Scientist: The target is an NADPH-dependent FMN reductase-like domain-containing protein.

Target sequence: MNTKMIKILGISASPRKAATDYVVRKALKYAGELGAVEARYFSVHRKELKFCIHCDHCIRKGGCIYNDGMLELYPLLLWADAIIIGTPVYQGTVSGQAKVLMDRCRALVARDVHALSGKVGAAVAIGGDRSGGQEIAIRTIIDFFLINEMIPVGGGSFGANLGASIWSKDKKAEGAAADSVGLESLYKTVKRLVEACRIYRGH

Starting minibinder: MTILDEYRAAMNEVDDKDTPEMDEQKAVIAIEFQLKVIASDLSDEEKKKAKAEVLEIAEINGVDPAKVNVLNN

Structure prediction before any mutation:
């Protein structure tokens, strides 16, 4: 059998190692159950991520001036066939850390405007309420995928829609683990992501 | 208060502190509470169920169960 490993990067954009960390790890586990997957994981937890300051160093010199946690992330983004971005819902949308890492991807497209082109993307949002900004956060991440010439996937009709929407009930990882409806939306979203890789990434 | 209730409380305390040693501390806690299950007055069936739950909660908390699994004698 000619099985090419699907390279999947899971990103947790939570400043905590809790519900978002668990859900992204769960997504990578689901992906491995669905196909031949090489998974890698990146968390913003305990990493310094500086704001982009629009200095244009990346355009002039090829690469960002900062030596911070993004240096670990850049090669992972380039390596991946598919990228899952998970965020807690903070103040109705993505975390500040999620926005920063997305902004800092400017350094990749400054080097190669097609750096992320054709990669598959899925969004996951975890909130303390059943409905409280998860889809707004998902849409923000989908916009990032579209701007970077990626192929976004949602989970599809009846329960998953634009991406995975998880309710932690403010009980950290165990709260998210107990959200069977949310975890089903995650499985459906990951299934679509793996299927899209087979269609668009030669898997 | 059950062994599992104490276990969750210990895990939550380490998580709340969020120290650089958090992952190692969670792994130690997972080992300690498996040993408590083994040493308890629970039936063999209850010990098997409780140990499985200790490992499941460890995995939920980011601890690889394979790295902390305490085998029964």
């Amino acid at each position: 059998m000619n099985t090419k490993m699907i390279k999947i990067l899971g990103i947790s954009a939570s400043p905590r190692k809790a519900a978002t960390d668990y859900v992204v790890r769960k997504a990578l586990k689901y992906a491995g159950e669905l196909g031949a997957v090489e998974a890698r994981y990146f968390s913003v937890h305990r990493k310094e991520l500086k704001f982009c300051i629009h200095c244009d160093h990346c355009i002039r010199k090829g690469g960002c001036i900062y030596n911070d946690g993004m240096l670990e992330l850049y090669p992972l983004l380039l390596w991946a066939d598919a990228i899952i971005i998970g965020t807690p819902v903070y103040q109705g949308t993505v975390s500040g850390q999620a926005k920063v890492l997305m902004d800092r991807c400017r350094a990749l497209v400054a080097r190669d405007v097609h750096a992320l082109s054709g990669k598959v993307g899925a969004a996951v949002a975890i909130g303390g309420d059943r409905s409280g900004g998860q889809e707004i956060a998902i849409r923000t991440i989908i916009d990032f995928f579209l701007i970077n010439e990626m192929i976004p996937v949602g989970g599809g009709s009846f329960g998953a829609n634009l991406g995975a929407s998880i309710w932690s009930k403010d009980k950290k990882a165990e709260g998210a683990a107990a959200d069977s409806v949310g975890l089903e939306s995650l499985y459906k979203t990951v299934k679509r992501l793996v299927e899209a890789c087979r269609i668009y990434r030669g898997h | 208060m059950t062994i599992l209730d104490e276990y969750r409380a210990a895990m939550n305390e380490v998580d709340d502190k969020d120290t650089p040693e958090m992952d190692e501390q969670k792994a130690v806690i997972a080992i300690e509470f498996q040993l408590k299950v083994i040493a308890s007055d629970l039936s063999d069936e209850e010990k098997k169920k409780a140990k499985a739950e200790v490992l499941e909660i460890a995995e939920i908390n980011g601890v690889d169960p394979a790295k902390v699994n305490v085998l029964n004698n």

Nothing here has been assayed, so all structures and effects on binding are model predictions.

What does D18H+I60V do to the binder?

Colleague: It ranks worse, and the model cannot place it reliably. The binder's D18, in a loop, forms a salt bridge with target R46 and a hydrogen bond with H45, while I60 in helix 3 nestles against target Y22, A173, E174 and A177. Losing the acid may hurt, but the two changes cannot be separated.

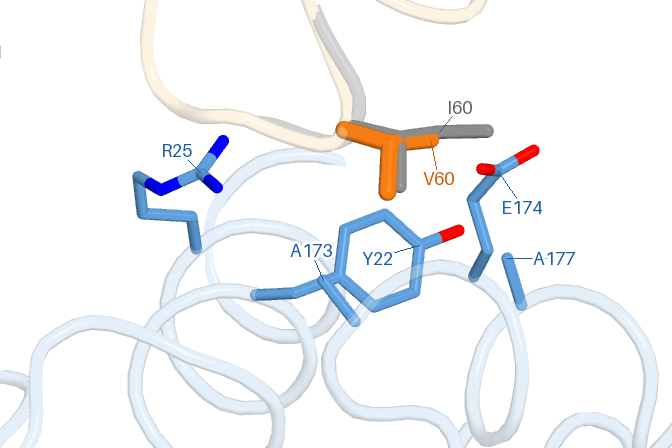
I60V is overlaid on the earlier pose near target Y22, R25, A173, E174 and A177, with the old side chain gray, the new one orange and target residues blue. Only one of the repeated predictions is pictured each time, with dashes for its possible hydrogen bonds; the discussion ignores those that don't recur across predictions.

Scientist: What about E59W, in helix 3?

Colleague: It comes out behind the start in the prediction, with no trustworthy binding geometry. E59 pairs with target K29, and its backbone hydrogen bonds to R25. Tryptophan cannot keep that charge pair, which may matter in this sequence.

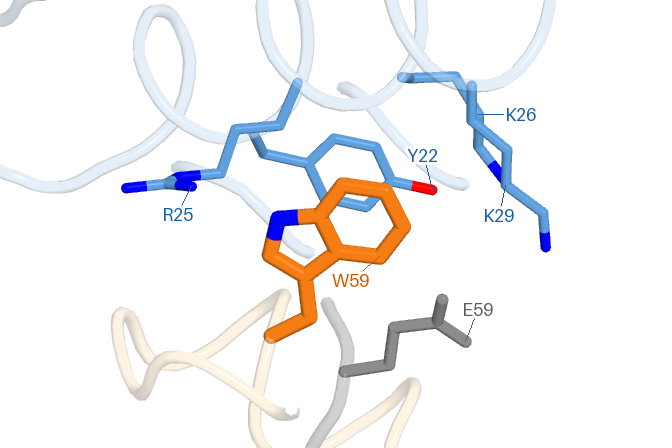
E59W is shown with target Y22, R25, K26 and K29.

Scientist: And D15Q, in helix 1?

Colleague: That is predicted to strengthen binding and becomes the running best. Aspartate makes salt bridges with target R16 and K172. Glutamine gives those up but keeps a backbone hydrogen bond to R16, adds one to the backbone of K17, and rests against A18 and K172. The binder's D16 also gains a backbone bond to R16, while E59 loses its bond to R25. A longer, neutral amide seems to fit better, despite the basic surroundings.

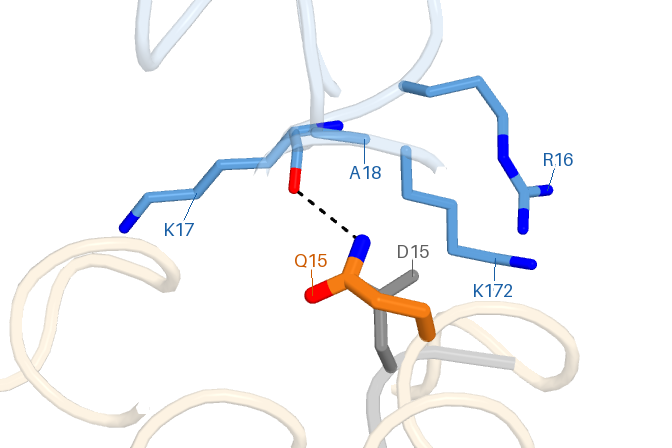
D15Q is shown with target R16, K17, A18 and K172.

Scientist: How does I57L+E59D compare with that?

Colleague: It is inferior by the score. In helix 3, leucine leans on target E174 as isoleucine does, and D59 restores the backbone bond to R25. Elsewhere, however, the binder's D16 and D18 lose contacts with target R16, which may outweigh the gain.

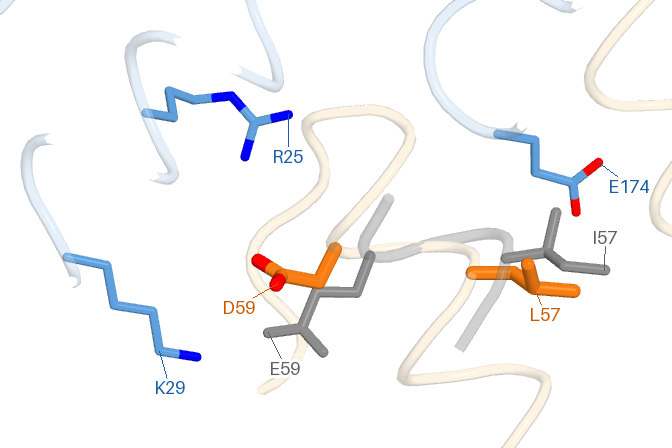
I57L and E59D appear with target R25, K29 and E174.

Scientist: And E59D alone?

Colleague: It ranks about level, so E59 stays. Glutamate only grazes target R25, and the shorter acid's backbone bond to it brings no clear benefit. This suggests that the previous setback involves I57L, alone or in combination.

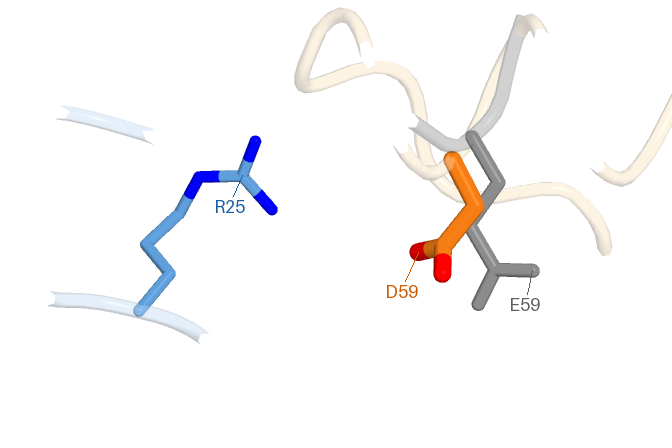
E59D is shown beside target R25.

Scientist: What happens with N12V, in helix 1?

Colleague: It is predicted to weaken binding. Asparagine and valine both just brush target K172, and the salt bridge with target R16 shifts from the binder's D18 to D16. Valine finds no new surface to cover here, but the contacts don't clearly explain the drop.

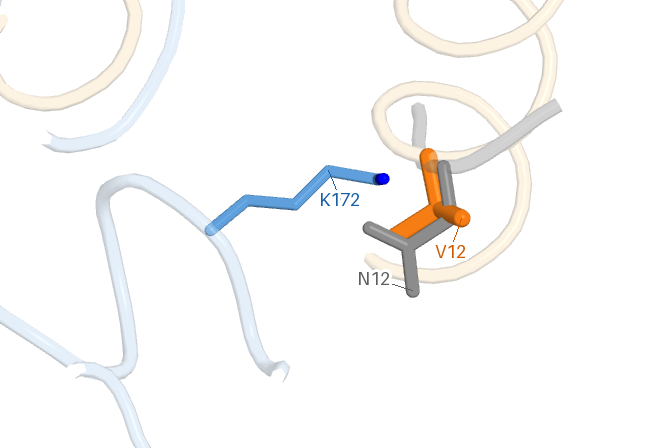
N12V is shown beside target K172.

Scientist: How about D16Q, in the same helix?

Colleague: The design ranks worse, and its placement is uncertain. D16 has a backbone bond to target R16 and a salt bridge with K172. The neutral amide removes a charge that is probably useful here.

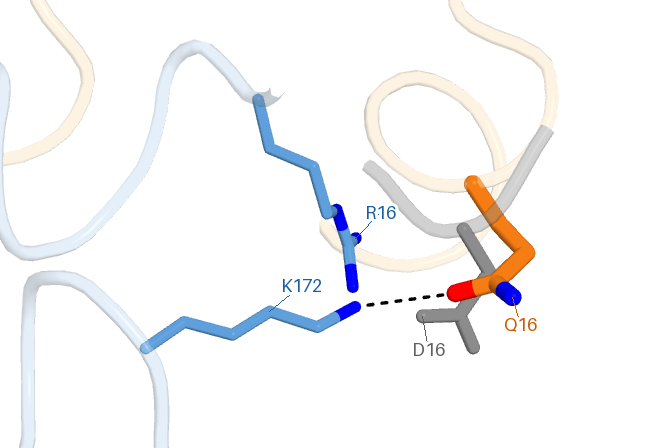
D16Q appears with target R16 and K172.

Scientist: And D16W?

Colleague: That also comes out behind in the prediction. Tryptophan keeps the backbone bond to target R16 but loses the K172 salt bridge, and its ring adds no contact. Both replacements point to a need for the acid.

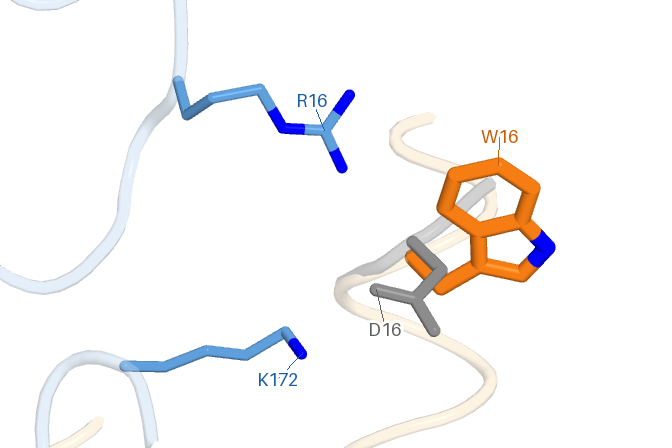
D16W appears with target R16 and K172.

Scientist: What does R8K+D18Q+M22W give?

Colleague: It ranks far worse, and no dependable complex emerges. In the running best, R8 in helix 1 pairs with target E174, D18 with target R16 and R46, and M22 in helix 2 lies against target K17. The design shortens one charged side chain, neutralizes another and adds bulk, and any of these could be responsible.

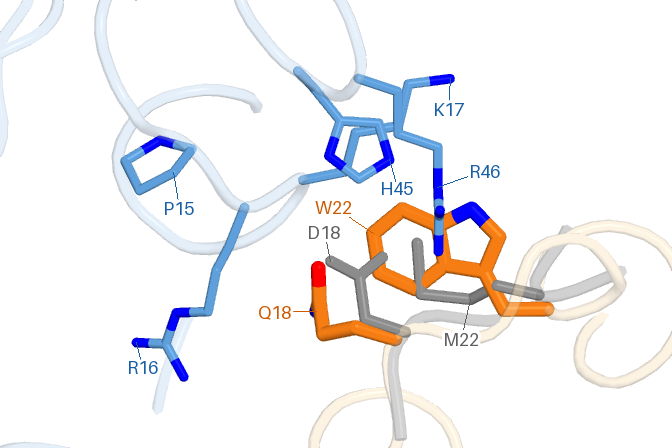
D18Q and M22W are shown with target P15, R16, K17, H45 and R46.

Scientist: What about K26L+F33Y+E59W?

Colleague: It is superior by the score, and all three changes carry forward. Where E59 only skims target R25, W59 spreads across target Y22, K26 and K29 and makes a backbone bond to R25. A broad ring suits a tyrosine and the hydrocarbon stems of lysines. In the binder's helix 2, L26 gives up a faint contact with target K17, and position 33 has no lasting contact before or after. Q15 loses its bond to target K17, and I57 loosens from E174.

Scientist: But E59W ranks worse in the starting sequence.

Colleague: Yes, so context seems to matter. D15Q and the two helix 2 changes are now present, and no single change can take the credit.

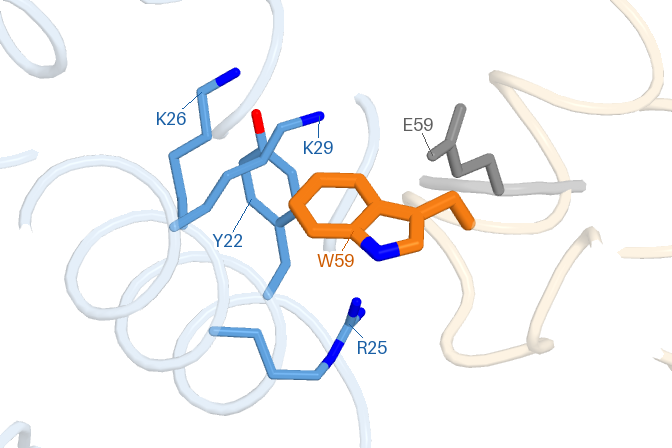
E59W is shown among target Y22, R25, K26 and K29.

Scientist: How does Q15W fare?

Colleague: It is predicted to weaken binding greatly. Glutamine has a backbone bond to target R16 and lies against K172. Tryptophan keeps both, adds contact with R16 and A18, and bonds to the backbone of K17, while the binder's I57 returns to target E174. These richer contacts don't explain the result.

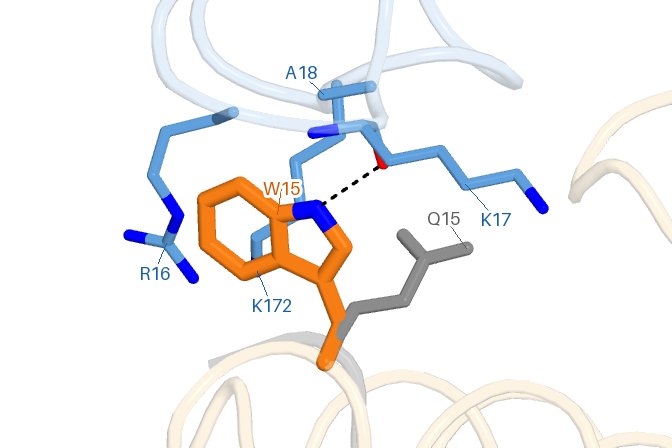
Q15W appears with target R16, K17, A18 and K172.

Scientist: And E21D, in the binder's loop?

Colleague: It is essentially unchanged by the score, so E21 remains. Neither acid engages the target consistently, which probably makes the difference in length unimportant.

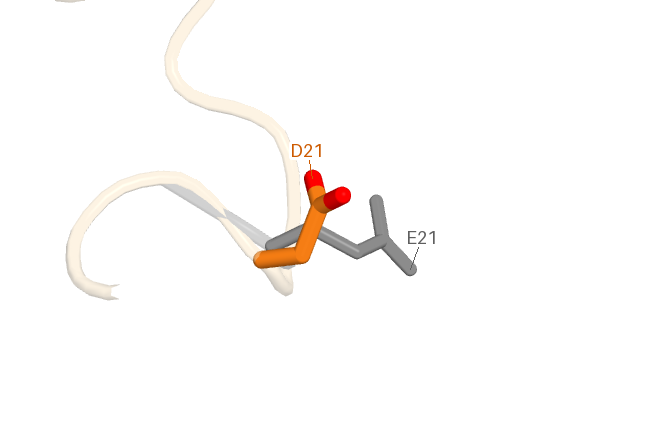
E21D is shown with no target residue close enough to draw.

Scientist: What does Q15G do?

Colleague: It comes out far behind in the prediction, and the model settles on no reliable arrangement. Glycine removes the side chain that rests on target K172. Its flexibility may also loosen helix 1, where the backbone bonds to target R16.

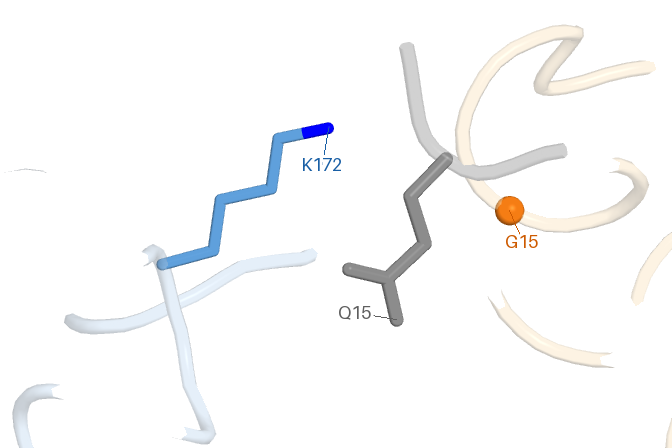
Q15G is shown beside target K172.

Scientist: What about D18E?

Colleague: It ranks worse. Glutamate keeps the R16 salt bridge, the H45 hydrogen bond and the R46 backbone bond with the target. It adds a bond to the backbone of target K17, and the binder's P20 gains one to R46. But the R46 salt bridge and the close fit against H45 disappear, suggesting that the extra carbon misplaces the charge.

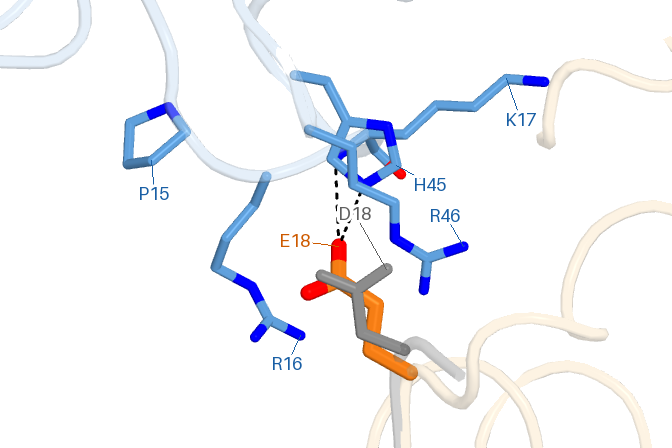
D18E appears with target P15, R16, K17, H45 and R46.

Scientist: And I57L+W59D?

Colleague: That is inferior by the score. L57 sits more firmly on target E174, but the binder's I60 loses that contact. D59 keeps the backbone bond to target R25 while giving up the ring's coverage of Y22, K26 and K29. That lost surface is a plausible cost, though I57L may contribute.

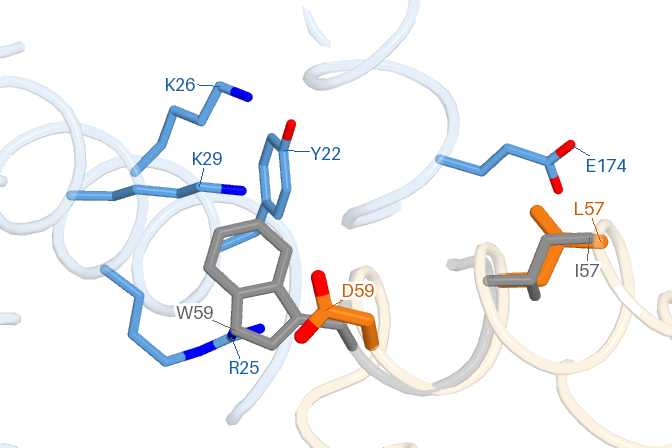
W59D and I57L are shown with target Y22, R25, K26, K29 and E174.

Scientist: What happens with N12V+I60V?

Colleague: The pair is predicted to strengthen binding and enters the running best. Where N12 hardly reaches target K172, V12 now nestles against K171 and E174. The smaller V60 keeps isoleucine's contacts with target Y22, A173, E174 and A177, and the backbone bond to R25. Q15 gains contact with target A18 and a bond to the backbone of A173, and D16 settles against K172, although D18 loses its R16 salt bridge. The binder may be seating itself slightly differently. Each change appears in an earlier, lower-ranked design, so the benefit may depend on the pairing or the surrounding sequence.

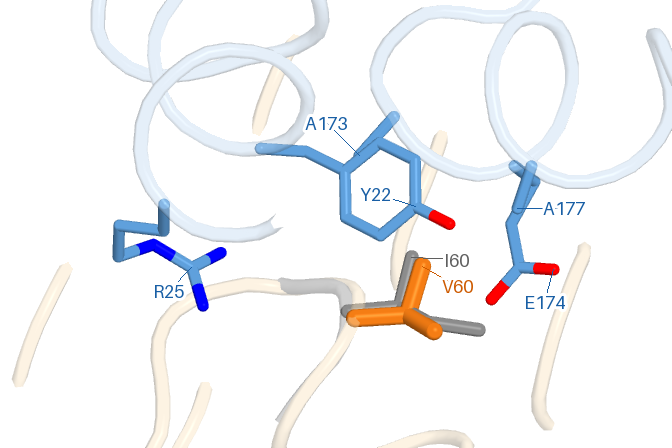
I60V is shown with target Y22, R25, A173, E174 and A177.

Scientist: How about M22I?

Colleague: It comes out ahead in the prediction and is kept. Methionine lies against target K17, whereas isoleucine only skims K17 and H45. Meanwhile the binder's P20 meets target R46, and G62 gains a backbone bond to K17. The shorter side chain may leave room for those contacts.

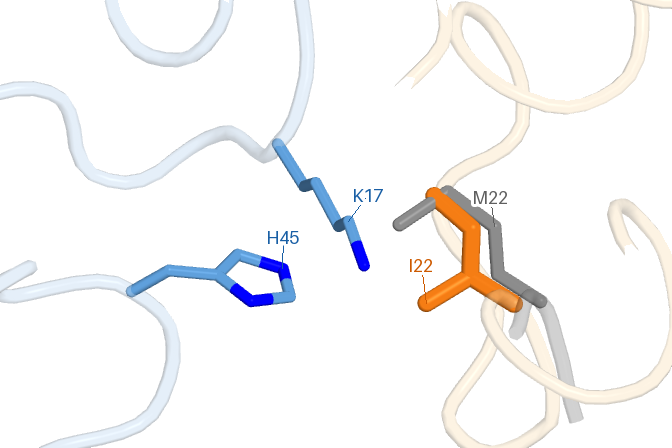
M22I appears with target K17 and H45.

Scientist: And Q15F?

Colleague: It ranks far worse, with no credible placement on the target. By now Q15 fits against target A18 and K172 and hydrogen bonds to R16 and the backbone of A173. Phenylalanine has no polar group on its side chain, and its rigid ring may suit this spot poorly.

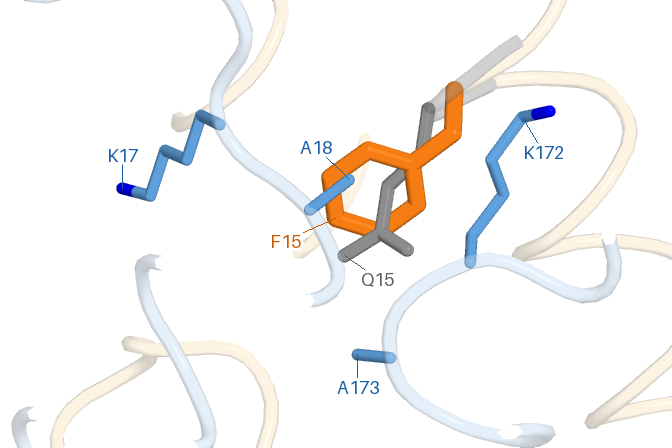
Q15F is overlaid on the earlier pose with target K17, A18, K172 and A173.

Scientist: Which design is best overall?

Colleague: The one carrying N12V+D15Q+M22I+K26L+F33Y+E59W+I60V. It ranks far better than the start, and its interface is predicted with confidence.

Its sequence is: MTILDEYRAAMVEVQDKDTPEIDEQLAVIAIEYQLKVIASDLSDEEKKKAKAEVLEIAWVNGVDPAKVNVLNN

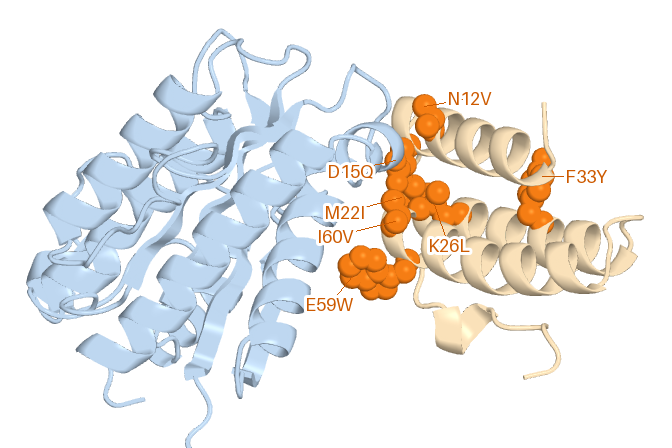
The whole final complex shows the target in pale blue, the binder in pale orange and the side chains that differ from the start as orange spheres.

Scientist: So what does this target want from a binder?

Colleague: The predictions favor short acids facing its basic loops, with the binder's D16 at target K172 and D18 at target R46 and H45. The binder's D23 and R8 make further charge pairs, with target K17 and E174, though neither is tested alone. At binder position 15, glutamine's neutral, flexible amide is preferred over aspartate, and strongly over glycine or an aromatic ring.

On the target's helices, the predictions favor nonpolar coverage. The binder's W59 spans target Y22, R25, K26 and K29, V60 fits against Y22, A173 and A177, and V12 meets E174 and the neighboring K171. These gains come only in combinations, so they may not transfer singly. Isoleucine is favored over methionine at binder position 22.

The predictions argue against removing the charge at binder position 16, lengthening the acid at 18 and, less certainly, putting leucine at 57. They also caution against judging a change by its contacts alone, since a side chain can touch more of this target and still rank far worse.